Scientist: The surface our nanobody covers is a mostly helical patch, with adjoining loops, on an anti-sigma factor antagonist from a Pseudonocardiales bacterium.

The target is: MVAEGAPGLPIHPGSSAEPLNYVDNGLLSVDVHQMAQGVLAIYIAGELDMLTGPPLQDRLEELLATRPGRVIIDLSGVSFMGSTGLSVLICARQNAIATGTTLQLSGTSGRAVTVPLEVTGLNQLFEILPTPPTIGCEHR

The starting binder is: EVQLQASGGGLVQAGGSLRLSCAASRSIFSFDFRGWYRQAPGKQRELVASIIMESITIYPDSVKGRFAISRDNAENTVYLQMNSLKPEDTAVYYCNTFDDDGDVFWGQGTQVTVSS

A model of the two together, with the target as the first chain:
Amino acid sequence: MVAEGAPGLPIHPGSSAEPLNYVDNGLLSVDVHQMAQGVLAIYIAGELDMLTGPPLQDRLEELLATRPGRVIIDLSGVSFMGSTGLSVLICARQNAIATGTTLQLSGTSGRAVTVPLEVTGLNQLFEILPTPPTIGCEHR
Amino acid sequence: EVQLQASGGGLVQAGGSLRLSCAASRSIFSFDFRGWYRQAPGKQRELVASIIMESITIYPDSVKGRFAISRDNAENTVYLQMNSLKPEDTAVYYCNTFDDDGDVFWGQGTQVTVSS
């Protein structure tokens, strides 16, 4: 009864199953990993459109409000990106500037992401990493 | 299907100006993006301006400070003001849109010829 997950362990595999503040309506998932002090990797998977965009925008604003030094948004799991998804990325960029956060993208080689970024020229606004951050490095 | 038509091209002397227009054949809903591209003979199509949301604009260095993109939502029209034109700006100019369904629509082009 009292073992409702220790208060000092905010993420507990097997009971809540998901990290805090993720969007999961069957269309989009958001996984947040702290890669190092002040470095967050945010893995987005699914469809990024007018249904999923607003809650994702809210989540990114919350994360950026903690003023991390660097945020990497990995898009390798994105299966669809409409114009709303681009607006979310632009808003994240503007918020990162306001918080002094270095914002980078990764996983942009899939067609669902490459075409929107190239068609709009937004690839000129973002620093795009050639490879996604390695999640396995978070274990000591 | 949405049809886009770029117009306003023509022959102009170096240093001159032109204003291009891109009008939609009907009202376009959910479009947050508009772009201008150009293609010179034997070259790949390249971005020359884009406007995202209501105010974020992108220009390559080759036209930055000389070209300005704007839009008129009431007229479903996007404009490209081209100033200080150079012979290397000679190309067919195209406009496009990108919608929330992920569809890209390209307009017919308009020829811009800049004489030295």

Colleague: Every structure and outcome here is computed, and none is measured. Numbering runs sequentially along each chain, without an antibody scheme.

Scientist: Take the binder's D32 in CDR1, which rests against the target's S83. How would D32A change engagement?

Colleague: Predicted engagement is essentially unchanged. Alanine still touches S83 and adds a backbone hydrogen bond to it, while the binder's D100 loses bonds to the target's M50 and S83. The carboxylate seems dispensable. The starting binder remains our working design.

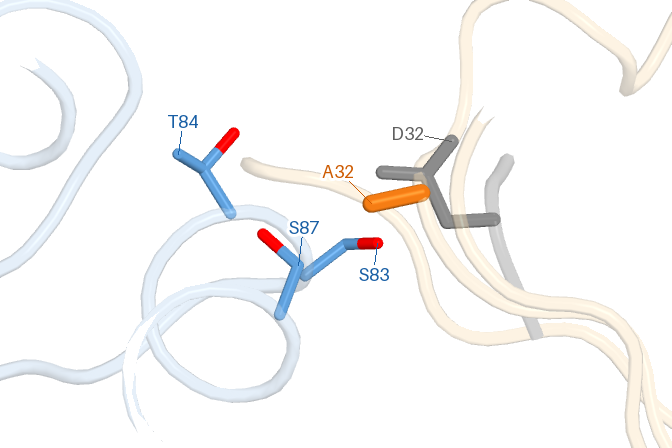
D32A beside target S83, T84 and S87, with the old side chain gray, the new one orange and target residues blue. Each close-up shows one of several predicted models, with close polar atoms joined by dashes; the description keeps to bonds found in a majority of the models.

Scientist: In CDR3, F98 lies against the target's G82, S83, L86 and P116, and D99 shares a backbone hydrogen bond with S83. What is the impact of F98T+D99A?

Colleague: Negative, the predictions say, so we drop it. T98 only grazes target S83 and T120, and A99 loses the backbone bond. Threonine probably cannot fill the ring's space, though either substitution could contribute.

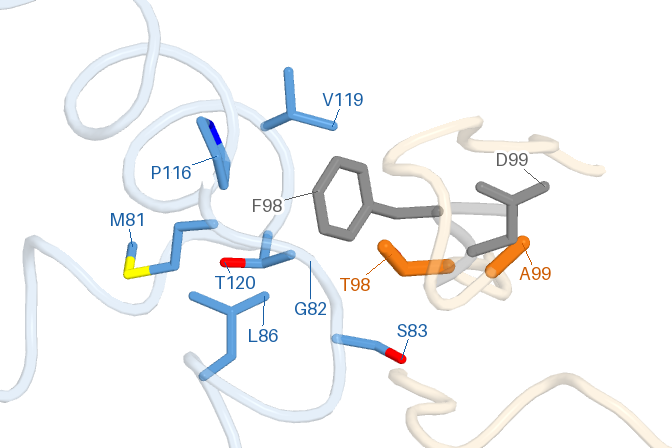
F98T+D99A near target G82, S83, L86 and P116.

Scientist: Next to D99, the binder's D100 touches the target's M50 and hydrogen bonds with M50, S83 and T84. Sort D99N+D100E: stronger binder, weaker binder or no change?

Colleague: No predicted change, so the working design stays. N99 loses the backbone bond, but E100 still bonds with all those partners and also touches target D49. S83 and T84 begin a helix, where exposed backbone NH groups welcome a carboxylate, which may explain why either acid serves.

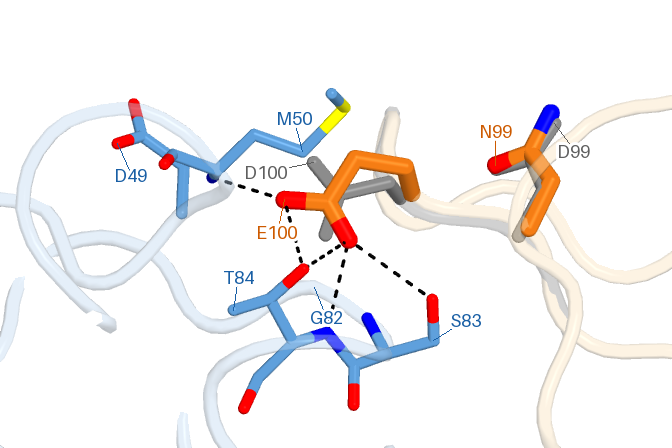
D99N+D100E near target D49, M50, S83 and T84.

Scientist: M53H+F98V changes that CDR3 ring along with a CDR2 methionine that contacts the target's S87 and I90. Does the modelled complex tighten or loosen?

Colleague: It loosens, and neither is kept. H53 merely brushes target S87 and C91, V98 brushes S83 and T120, and the binder's D100 has a net loss of hydrogen bonds. Valine is nonpolar but short, suggesting that greasiness alone is insufficient at 98, although losing methionine may also matter.

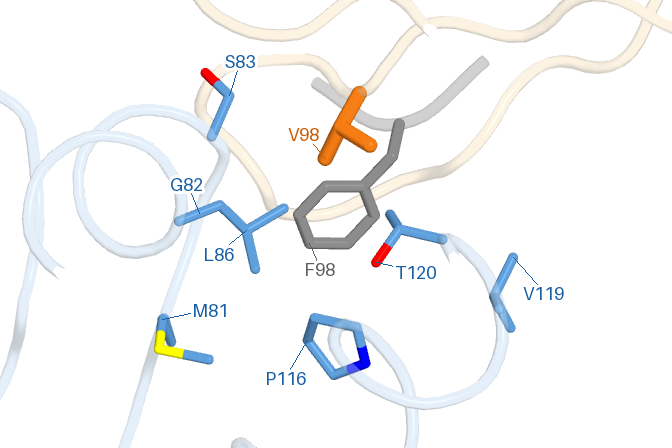
F98V near target G82, S83, L86 and P116.

Scientist: F33 in CDR1 touches the target's T120. Does F33W give the target a stronger partner?

Colleague: No, an equivalent one in the model, so F33 stays. Tryptophan reaches target I90 and L122 as well as T120, while the binder's M53 leaves S87. There is room for the larger ring, but apparently no reward.

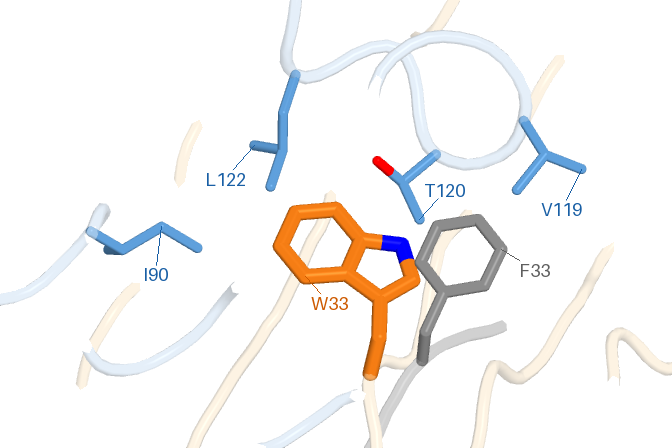
F33W near target I90, T120 and L122.

Scientist: S50 in CDR2 hydrogen bonds to the backbone of the target's T120, and F98 has its usual seat by L86 and P116. Is the S50D+F98L variant a stronger binder?

Colleague: No, it is predicted to be weaker and is set aside. Its placement is too uncertain to read contacts from. Aspartate ordinarily cannot donate a hydrogen bond as serine can, and leucine lacks a flat ring, but both explanations are conjecture.

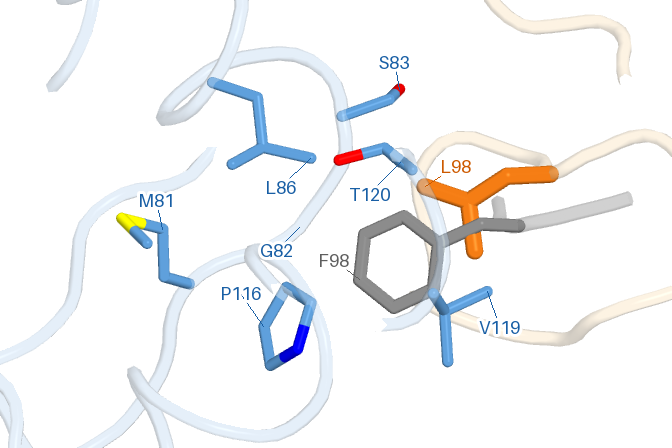
F98L with target G82, S83, L86 and P116.

Scientist: Around CDR2, I56 meets the target's I90, and I58 meets L122, Q124 and L125. How would I56L+I58F change engagement?

Colleague: Computed engagement stays about level, and we keep neither. L56 touches I90 and C91, while F58 sits against I90, R93, Q94 and L125. The pair seems to trade one set of contacts for a comparable one.

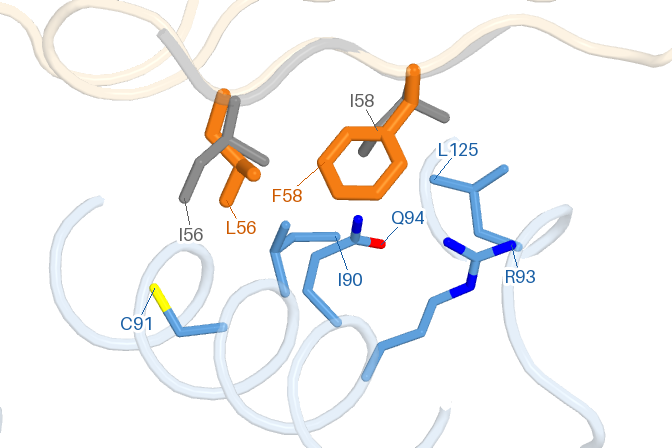
I56L+I58F near target I90, C91, R93, Q94 and L125, with the old binder overlaid on the new pose.

Scientist: D32Q+D101E lengthens the binder's D32, against target S83, and D101 in CDR3, which skims target F80. What is the impact?

Colleague: Negligible, going by the prediction, so the working design holds. Q32 hydrogen bonds to S87 and, through its backbone, to S83. E101 still only skims F80, and the binder's D100 loses its bond to M50. The polar gains and loss may cancel.

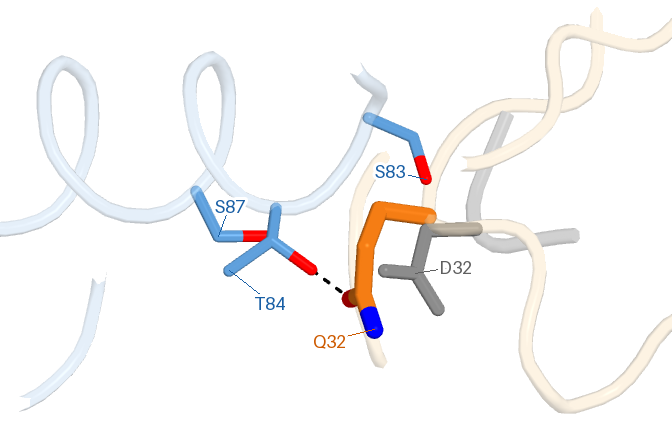
D32Q beside target S83, T84 and S87.

Scientist: D32P+I52S changes that same S83 neighbor and CDR2's I52, which nestles against the target's I90 and L122. Which bin: stronger, weaker or no change?

Colleague: Weaker in the model, so it is discarded. P32 retains S83, but S52 touches S87 in place of the hydrophobic pair. Despite some new contacts elsewhere, the binder's D100 loses bonds to M50 and S83. Serine may suit this nonpolar spot poorly, or proline may constrain CDR1 awkwardly.

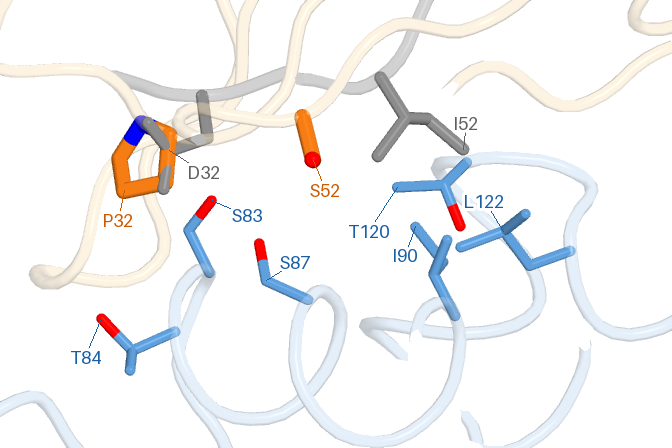
D32P+I52S near target S83, S87, I90 and L122.

Scientist: F31 in CDR1 has no consistent contact with the target. Does F31D tighten or loosen the complex?

Colleague: It tightens the modelled complex and becomes the working design. D31 only grazes target S83 and T84, but the binder's I52 gains L86 and F98 gains V119. Perhaps replacing an idle hydrophobic ring lets the loops settle differently. The aspartate's own contacts hardly explain it.

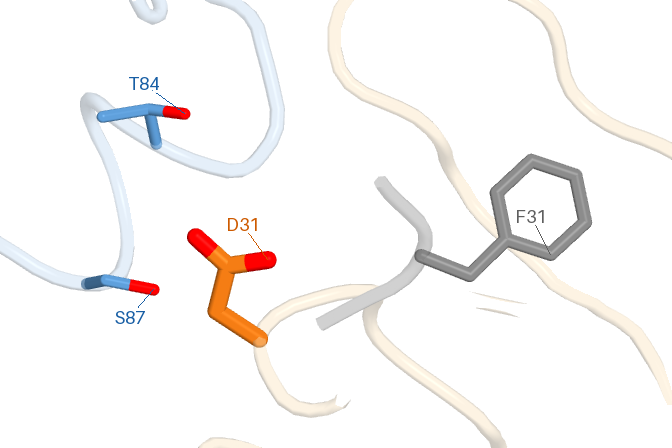
F31D near target T84 and S87, with the old binder overlaid on the new pose.

Scientist: The binder's I52 now lies against target L86 and S87, and N96, at the base of CDR3, skims V119. Does I52L+N96L make a stronger partner?

Colleague: No, the predicted partner is equivalent, and we keep neither. L52 adds I90, L96 still only skims V119, and the binder's F98 loses V119. Leucine seems an acceptable hydrophobic stand-in at 52.

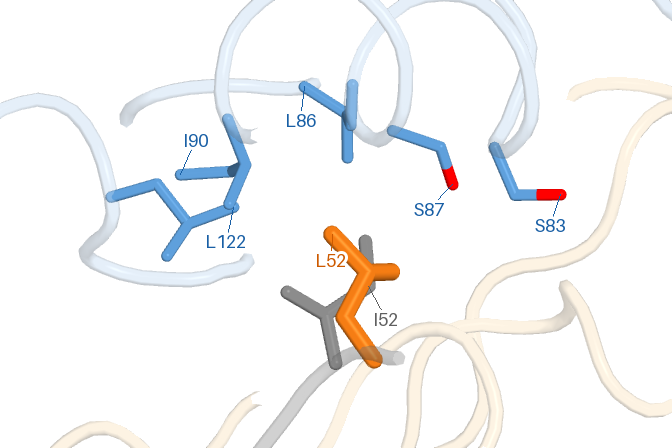
I52L near target L86, S87 and I90.

Scientist: I52V+I56L changes that same I52 together with I56, now only in light contact with target I90. Is this variant a stronger binder?

Colleague: Yes, it is predicted to be stronger, and both substitutions join the working design. V52 contacts S87 and I90, and L56 contacts I90 and C91. The pair may fit this helix more snugly. I56L brought no gain alongside I58F, so its value may depend on context, or valine may be responsible.

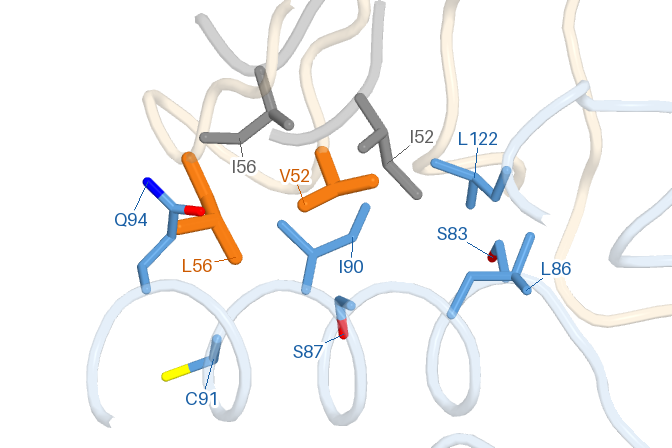
I52V+I56L near target S87, I90 and C91.

Scientist: The binder's F98 now touches target G82, S83, L86, P116 and T120, while G102 in CDR3 brushes F80. How would F98N+G102L change engagement?

Colleague: It greatly weakens predicted engagement, so we reject it. The model finds no reliable arrangement for the complex. Asparagine puts a small polar group at a largely nonpolar site, and leucine may burden a loop position suited to glycine. Either could do harm.

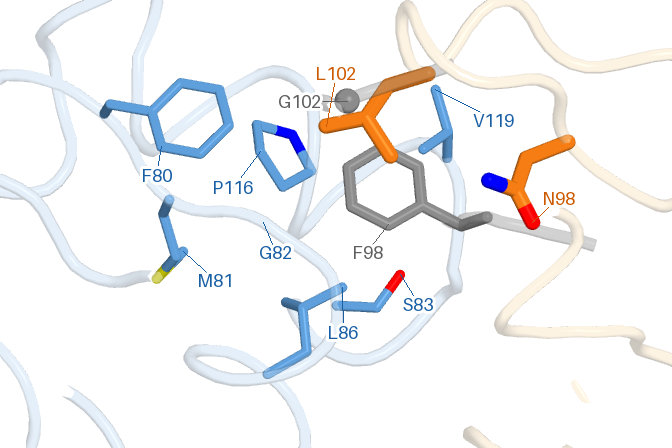
F98N+G102L with target F80, G82, L86 and P116.

Scientist: What is the impact of G102Y alone, replacing the glycine that brushes target F80?

Colleague: Strongly negative in the prediction, so glycine stays. Y102 contacts the target's F80, R111, A112, V115 and P116 and hydrogen bonds with M81 and R111. But the binder shifts: its Y37 swaps T120 for a bond to E118, and F33 trades L122 for V119. Bulk here probably forces a poorer overall fit, despite the new contacts.

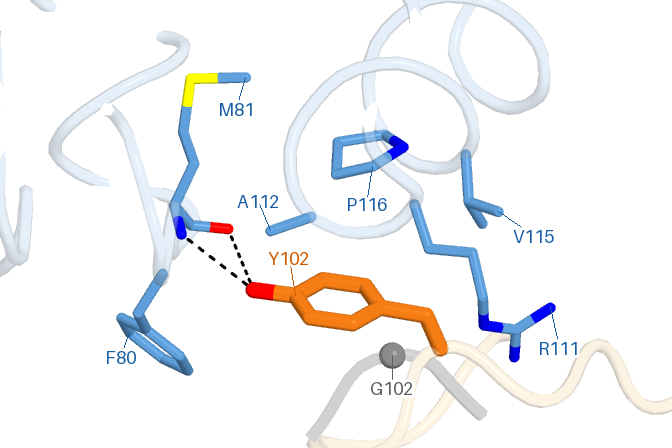
G102Y near target F80, M81, R111, V115 and P116, with the old binder overlaid on the new pose.

Scientist: The binder's I58 now rests against target I90, R93 and L125, and D99 has its backbone bond with S83. Where does I58A+D99T fall: stronger, weaker or no change?

Colleague: Stronger, as modelled, and both are carried forward. A58 makes only glancing contacts, and T99 preserves the S83 bond. New backbone hydrogen bonds join the binder's L47 to target Q124 and its T57 to Q94. A smaller residue at 58 may let the backbone approach, though threonine's share is unresolved.

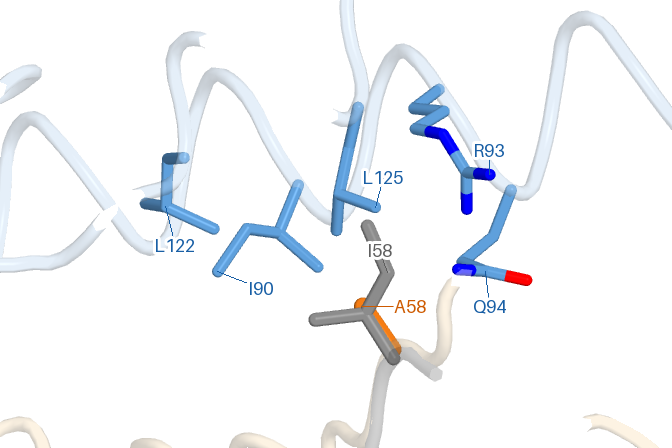
I58A near target I90, R93, Q94 and L125.

Scientist: The binder's N96 now hydrogen bonds to the backbone of target V119, and F98 spans G82, S83, L86, P116, V119 and T120. Does N96L+F98S tighten or loosen the complex?

Colleague: It loosens the modelled complex sharply, and the working design stands. L96 loses that bond, S98 hardly reaches the target, and the binder's T57 loses its bond to Q94. N96L was tolerated alongside I52L, which points toward the missing ring, although N96 had no such bond to lose then.

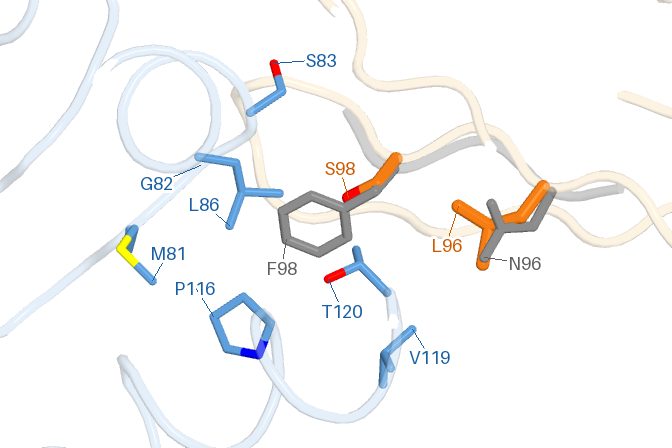
N96L+F98S near target L86, P116, V119 and T120.

Scientist: In CDR1, F29 has no regular target contact, while F33 now touches the target's L86, I90, T120 and L122. Does F29S+F33L make a stronger partner?

Colleague: Yes, a stronger predicted partner, and both are adopted. S29 stays off the target, and L33 keeps only L86 and T120. The binder's M53 also leaves S87, and D100 loses a bond to S83, so contacts don't explain the gain. Removing an unused ring recalls F31D, but neither substitution is isolated.

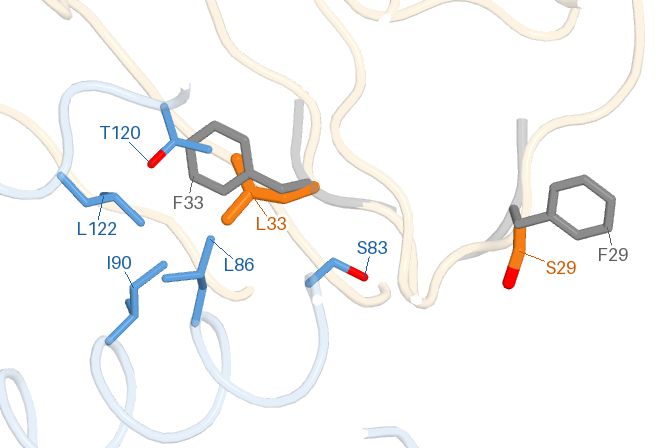
F29S+F33L with target L86, I90, T120 and L122.

Scientist: Which design is best overall?

Colleague: That one, carrying F29S+F31D+F33L+I52V+I56L+I58A+D99T. It is predicted to bind far better than the start, with a confidently modelled interface.

Its sequence is: EVQLQASGGGLVQAGGSLRLSCAASRSISSDDLRGWYRQAPGKQRELVASIVMESLTAYPDSVKGRFAISRDNAENTVYLQMNSLKPEDTAVYYCNTFTDDGDVFWGQGTQVTVSS

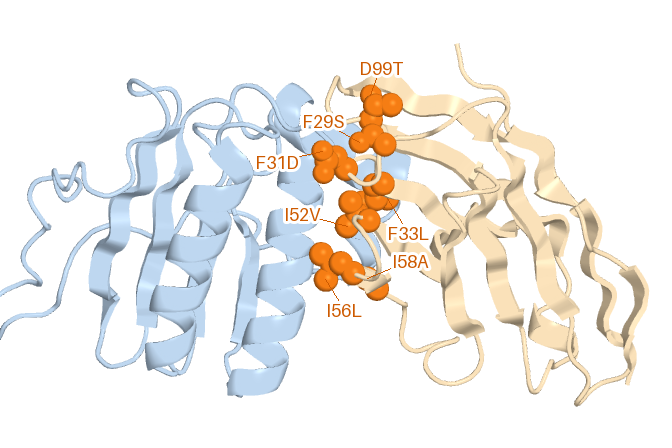
The final complex, with the target pale blue, the binder pale orange and side chains that differ from the start as orange spheres.

Scientist: So what does this target want from a binder?

Colleague: The predictions favor phenylalanine at binder position 98, against target G82, S83, L86, P116 and T120. Every variant replacing it fares worse, though each carries another substitution too. They also favor an acid at 100, bonding around target M50, S83 and T84, supported by the backbones of binder residues 31 and 99.

Along the target's L86 to C91 stretch, they favor moderately sized hydrophobic side chains: the binder's L33, V52 and L56. Alanine at 58 accompanies backbone bonds to target Q94 and Q124. The framework contributes too, with Y37 bonding to target T120 and L47 and P60 covering L125, although no variant tests those positions.

Aspartate is favored over phenylalanine at binder position 31, and possibly serine at 29. The predictions argue against bulk at 102 or losing the ring at 98, and more tentatively against aspartate at 50, serine at 52 or proline at 32. Extra contacts alone are a poor guide to predicted binding on this surface.